Scientist: The target is a histidine kinase from Vibrio, with this sequence: MMITNTTSTNTETNSAVRLVAALKVLGVTDDTPLHLRQLLISSILSVAKFNDDADLIDICEFSLARLQTELEDDVSESAGSPIH

The starting minibinder is: SKRLRILRAMLGTELKGMASLILNGDLETGFKVAIKDTEEAIKRDPENAKEYEEILKDTKEGLEAYKKGDEEKVRKFLERYKKFQKELLELEAQ

A model of the two together, with the target as the first chain:
């Protein structure tokens, strides 16, 4: 009996590749503003949820959480910190 | 602002259509997702319900045109949102 690592294979990497590919088709570049990138990833997430694509949902939610942190940091630098 | 939220909703309809093409190979899922998300937006933000209802109506018309195979009407519907992207970027520059 062969023990396989299919559950530990590149599932997360495959989903990340799918997200990056979708963003490239939608025109995302390094110059894309953070709030537009947020909208793009949120749109992909909505379709992924409709499809019940758990791996893509997880990657999109992770990416949105990181992006939200970046957006809060930008606002804090220009409008003041939420934590003094 | 109110303007930014409405513009994001308008542009989101087009983006969900395009995401559906990439992920599913058709626009139907994207239109259905956009309808569902807009209905949820009305519940969360009833103060702007009139604006969201207009988006919802336009999106349902887009879905119906797609289901009838009216490719030209669908293309024209999706292209209407090019100006919304431009306006969104202009508001960002403020």

Colleague: Every structure and every shift in binding described here is a computed prediction, with no measurement behind it.

Scientist: The first mutant is V33→I. On the binder's second helix, V33 rests against the target's S46 and F50. What does isoleucine do there?

Colleague: It is predicted to weaken binding, so the starting design remains the running best. No reliable bound arrangement emerges. Isoleucine is only one carbon larger, which suggests there is little spare room here.

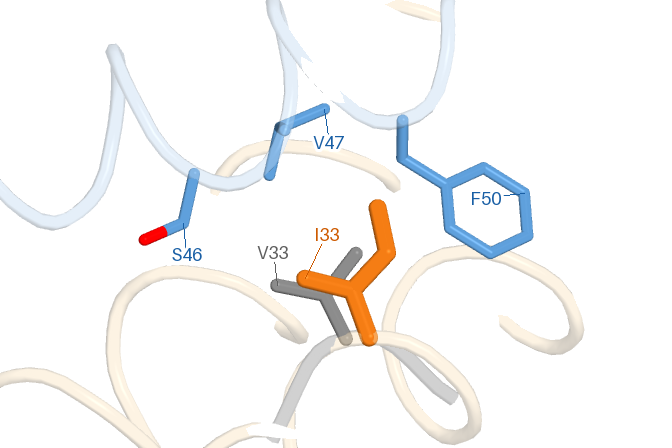
V33→I, overlaid on the earlier pose, with the old side chain gray, the new one orange and target residues S46, V47 and F50 blue. Each close-up shows one of several predicted models, with close polar atoms joined by dashes; a bond that most other predictions lack is treated as absent in the text.

Scientist: A19, on the binder's first helix, touches the target's I44. How about A19→M?

Colleague: That mutant ranks far lower and is dropped. It cannot be placed on the target with confidence. Methionine suits a nonpolar partner chemically, but it probably needs more space than alanine's methyl group occupies.

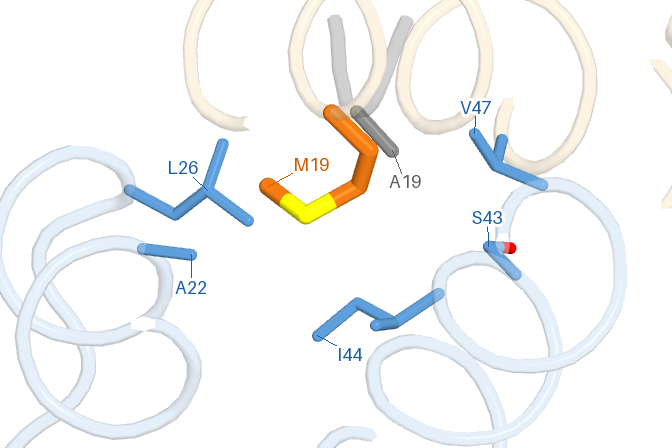
A19→M beside target residues A22, L26, S43, I44 and V47.

Scientist: On the binder's fourth helix, L88 only grazes the target's L36. What happens with L88→T?

Colleague: Predicted binding is about the same, and leucine stays. Threonine makes no lasting contact, while the binder's neighboring L89 picks up the target's L36. The original leucine was probably contributing little.

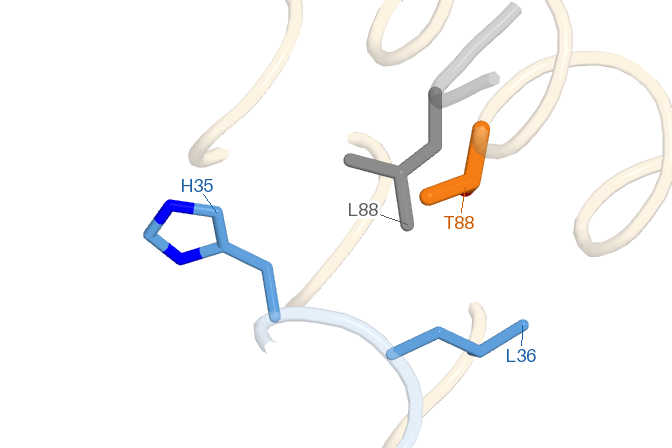
L88→T with target residues H35 and L36.

Scientist: Back at the binder alanine that meets the target's I44, what about A19→W?

Colleague: This is expected to be a much weaker binder, and it is set aside. There is no dependable picture of the complex. Tryptophan's rigid double ring likely holds the two proteins apart.

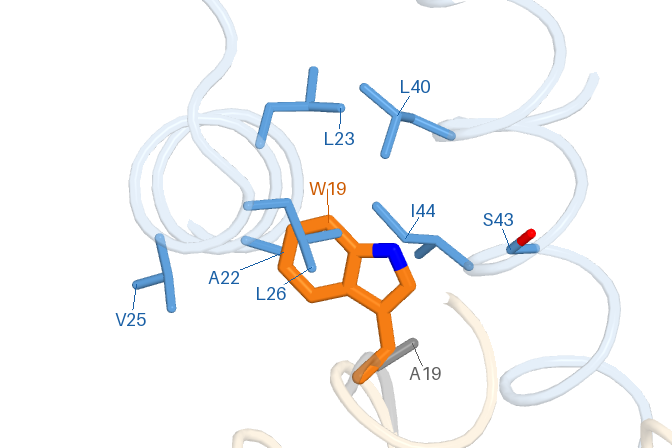
A19→W, overlaid on the earlier pose, among target residues including L26, L40, S43 and I44.

Scientist: And V33→A, replacing the valine that lies against the target's S46 and F50?

Colleague: That change is predicted to strengthen binding, and the mutant becomes the running best. Alanine keeps both partners. Elsewhere, the binder's K16 now reaches the target's S46, and its L89 reaches the target's L36. A smaller side chain may let the binder settle closer, which would also fit the result with isoleucine.

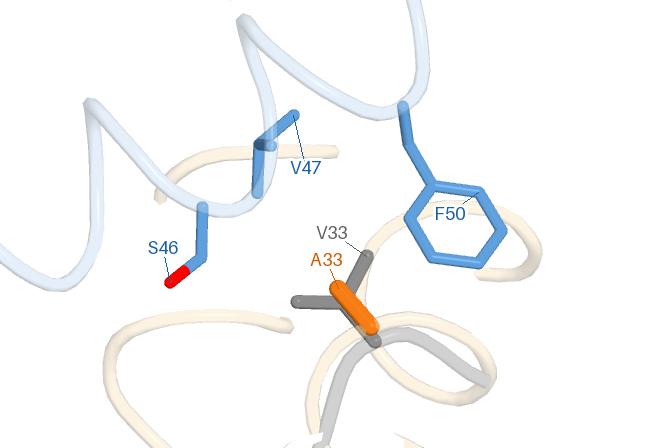
V33→A facing target residues S46, V47 and F50.

Scientist: With A33 in the binder, how does A19→M fare at the contact with the target's I44?

Colleague: Again it is expected to hurt badly, so A19 stays. The mutant still has no convincing placement. Whatever room was gained at position 33 apparently does not extend to position 19.

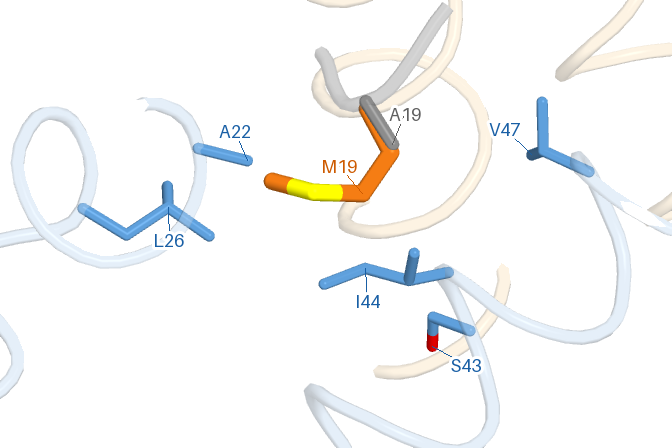
A19→M in the A33 binder, near target residues A22, L26, S43, I44 and V47.

Scientist: I22, on the binder's first helix, lies against the target's A22, V25 and L26. What does I22→V do?

Colleague: It ranks about level with the running best, which keeps isoleucine. Valine holds on to the target's A22 and V25 but no longer reaches L26. That contact seems dispensable, perhaps because the binder's M18 also covers L26.

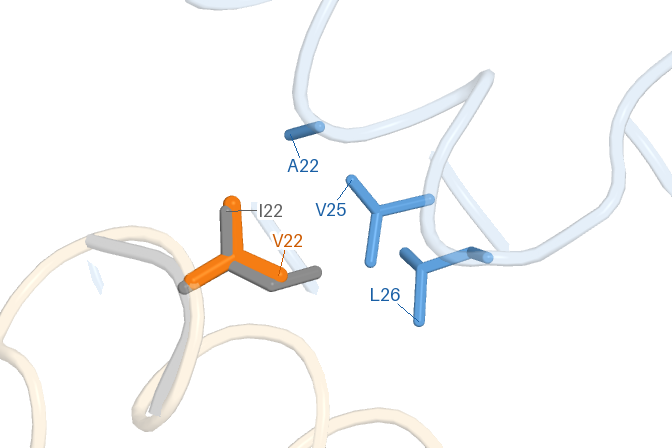
I22→V with target residues A22, V25 and L26.

Scientist: D37, on the binder's second helix, forms a hydrogen bond with the target's S46. What about D37→Q?

Colleague: The mutant is expected to be a weaker binder and is not kept. Glutamine only brushes the serine, and the hydrogen bond is gone. Aspartate's short, charged side chain probably puts an oxygen just where the hydroxyl can use it, while the longer, neutral one does not.

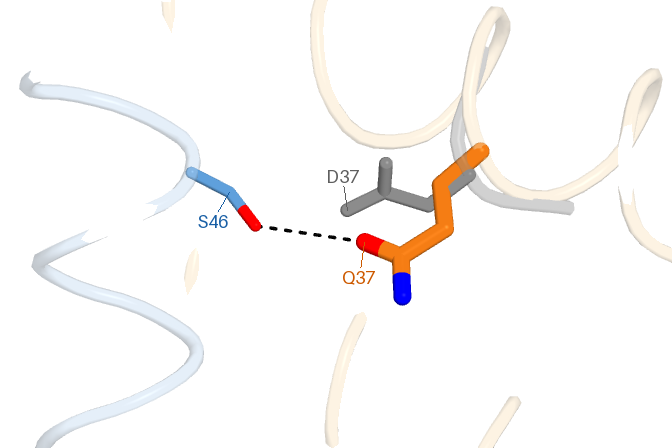
D37→Q next to target residue S46.

Scientist: The binder's L23, on the first helix, nestles against the target's V47 and L56. How does L23→I compare?

Colleague: It ranks lower, so leucine remains. Isoleucine touches the same partners, but the binder's A33 loses the target's S46, and its L89 loses the target's L36. Isoleucine branches closer to the backbone, and that difference in shape may nudge the whole binder out of position.

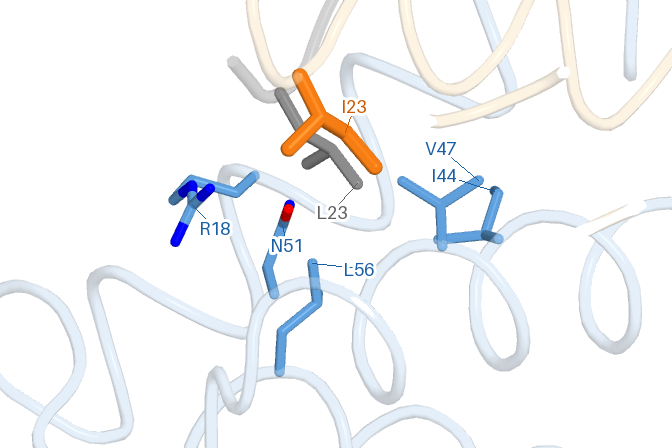
L23→I among target residues R18, I44, V47, N51 and L56.

Scientist: What does A19→Y do where the binder's alanine touches the target's I44?

Colleague: It is predicted to weaken binding greatly and is discarded. No trustworthy bound structure results. As with methionine and tryptophan, bulk is the likely cause, and a hydroxyl on the ring would do nothing to relieve crowding.

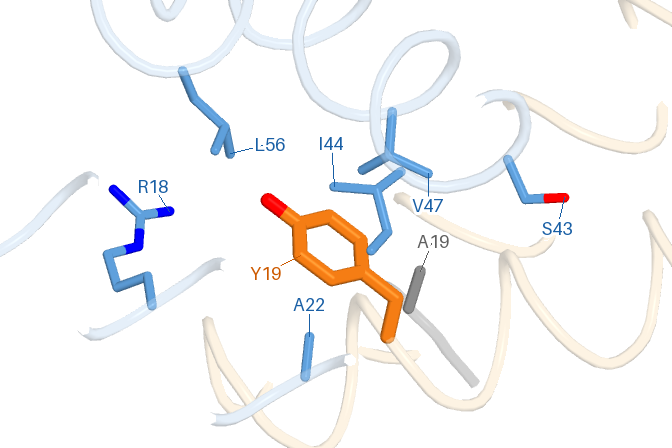
A19→Y with target residues including A22, S43, I44 and V47.

Scientist: And L23→V, at the leucine that meets the target's V47 and L56?

Colleague: That one ranks far lower, leaving the running best as it is. Its position on the target becomes uncertain. Valine shares isoleucine's early branch and is shorter too, so it probably fills this nonpolar patch even less well.

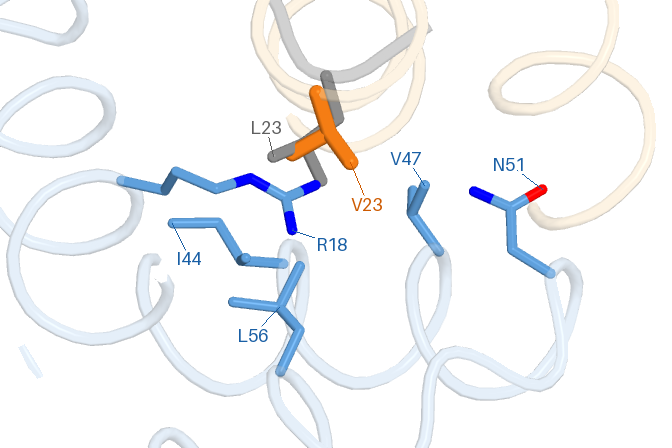
L23→V near target residues R18, I44, V47, N51 and L56.

Scientist: L23→E puts a charge at that same contact with the target's V47 and L56. What follows?

Colleague: A much weaker binder is expected, and leucine is retained. The prediction settles on no clear complex. Although the target's R18 is nearby, pressing a carboxylate against nonpolar side chains means stripping away its water, a cost that likely goes unpaid here.

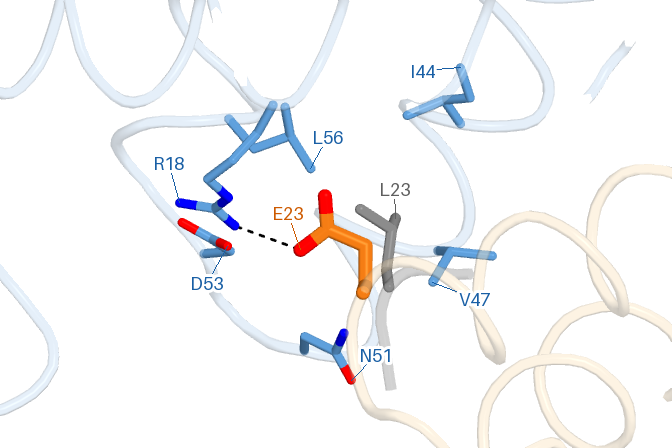
L23→E with target residues R18, I44, V47, N51, D53 and L56.

Scientist: How about A19→W, opposite the target's I44, now that the binder carries A33?

Colleague: It ranks far below the running best and is dropped, once more without a credible bound arrangement. Tryptophan behaves alike in both backgrounds, which points to a local shortage of space.

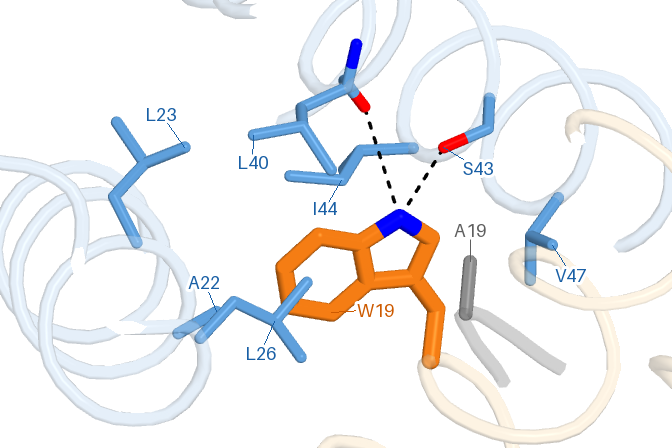
A19→W in the A33 binder, with target residues including L26, L40, I44 and V47.

Scientist: In the running best, L88 lightly brushes the target's L36 and L39. What does L88→F do?

Colleague: It is expected to help, and it joins A33 in the running best. Phenylalanine sits against the target's H35 and L36, and the binder's E92 gains a hydrogen bond to H35. The broad ring probably spans a gap that neither leucine nor threonine fills.

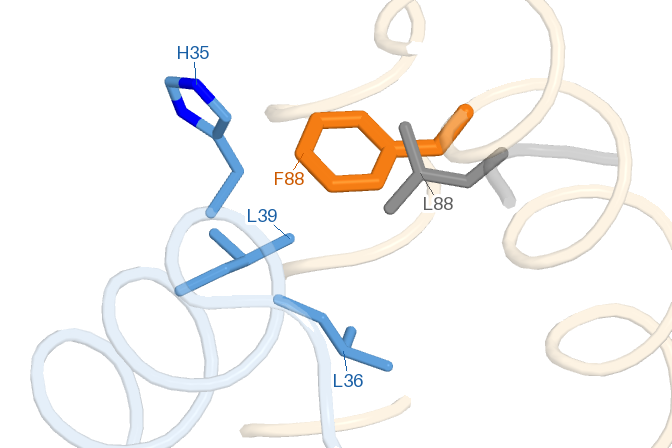
L88→F beside target residues H35, L36 and L39.

Scientist: So E92, on the binder's fourth helix, both leans on the target's H35 and hydrogen-bonds to it. What about E92→L?

Colleague: This mutant is expected to be a stronger binder and takes over as the running best. Leucine gives up the hydrogen bond but still lies against the histidine. An exposed hydrogen bond competes with water and may be worth little, so covering the ring with a nonpolar side chain could be the better trade.

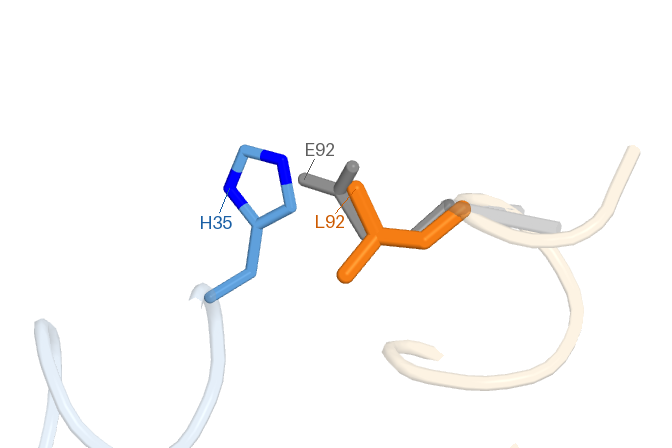
E92→L with target residue H35.

Scientist: M18, on the binder's first helix, contacts the target's L26. How does M18→Q come out?

Colleague: Predicted binding is essentially unchanged, so methionine stays. Glutamine touches the same leucine. The two side chains have similar reach, which may matter more here than polarity.

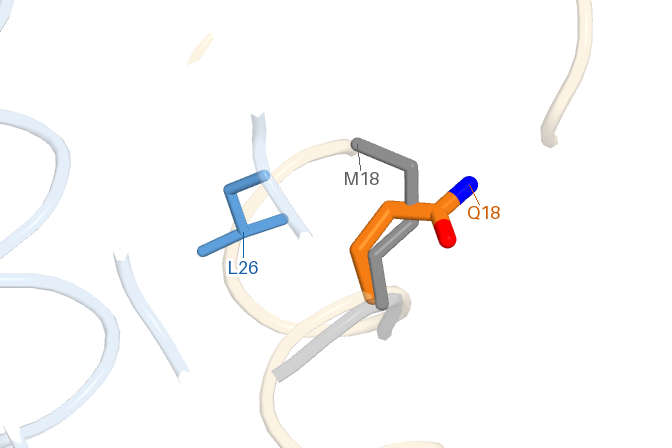
M18→Q next to target residue L26.

Scientist: On the same binder helix, K16 runs along the target's S43 and S46. What happens with K16→A?

Colleague: The change is expected to hurt a great deal, and lysine is kept. Alanine makes only glancing contact with the target's S43 and V47, and the binder's K36 loses its contact with the target's F50. Lysine's long carbon chain likely supplies packing surface that a methyl group cannot replace.

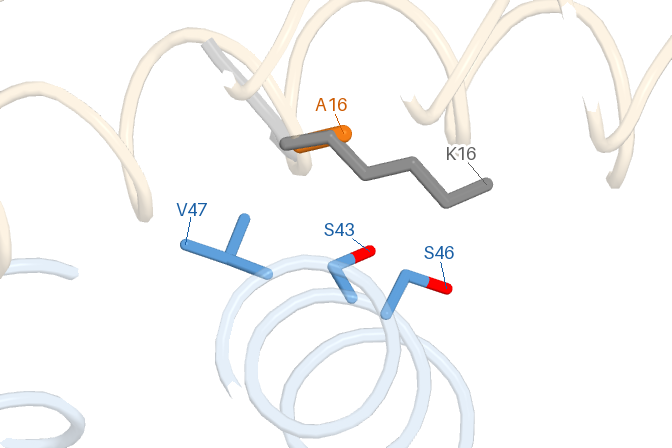
K16→A with target residues S43, S46 and V47.

Scientist: The binder's G17, also in the first helix, has no consistent contact with the target. What does G17→V do?

Colleague: It ranks higher and is carried forward. Valine has no consistent contact either, so the interface does not explain the result. Glycine makes a backbone flexible, and replacing it might steady the helix or improve packing within the binder, but that is conjecture.

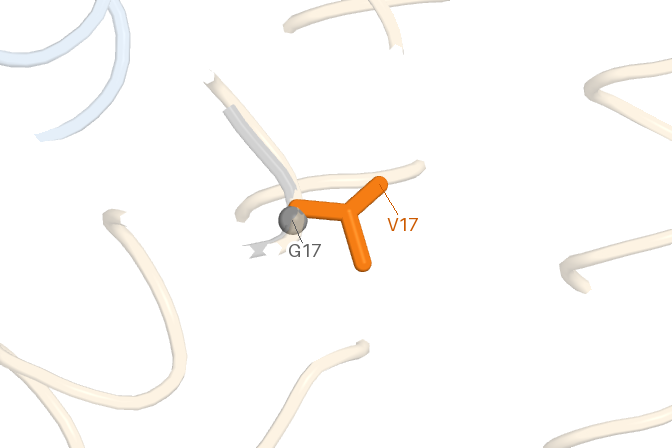
G17→V on the binder, with no target residue close enough to be drawn.

Scientist: Which design is best overall?

Colleague: The one with G17→V + V33→A + L88→F + E92→L. It ranks far higher than the start, and its interface is predicted with confidence. Its sequence is: SKRLRILRAMLGTELKVMASLILNGDLETGFKAAIKDTEEAIKRDPENAKEYEEILKDTKEGLEAYKKGDEEKVRKFLERYKKFQKEFLELLAQ

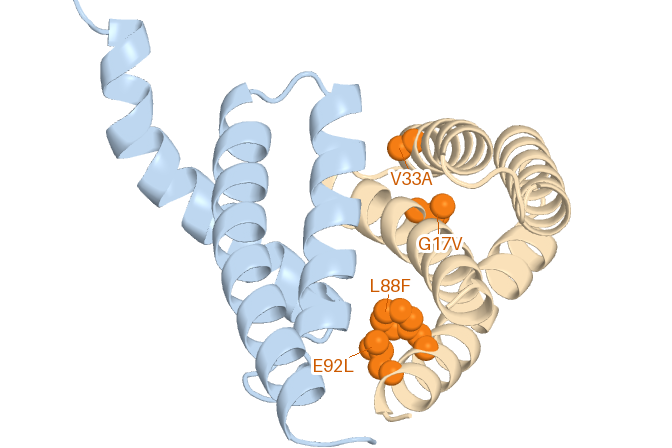
The whole final complex, with the target pale blue, the binder pale orange and the side chains that differ from the start as orange spheres.

Scientist: What does this target want from a binder?

Colleague: The predictions favor a largely nonpolar, closely fitted face on the binder's first helix. Position 19 does best as a small alanine against the target's I44, position 23 as leucine against its V47 and L56, and position 16 as a long lysine along its S43 and S46. Binder positions 18 and 22 are more forgiving, accepting glutamine and valine respectively, and valine is preferred to glycine at 17. The binder's L11 and L15 cover the target's L39, though neither is varied here.

On the second helix, the predictions favor alanine at 33, facing the target's S46 and F50, and aspartate at 37 to hydrogen-bond with that serine. On the fourth, they favor an aromatic ring at 88 against the target's H35 and L36, with nonpolar leucine at 92 also covering the histidine.

They argue against bulk at binder position 19, a larger side chain at 33, early branching or a negative charge at 23, glutamine at 37, and trimming K16 to alanine.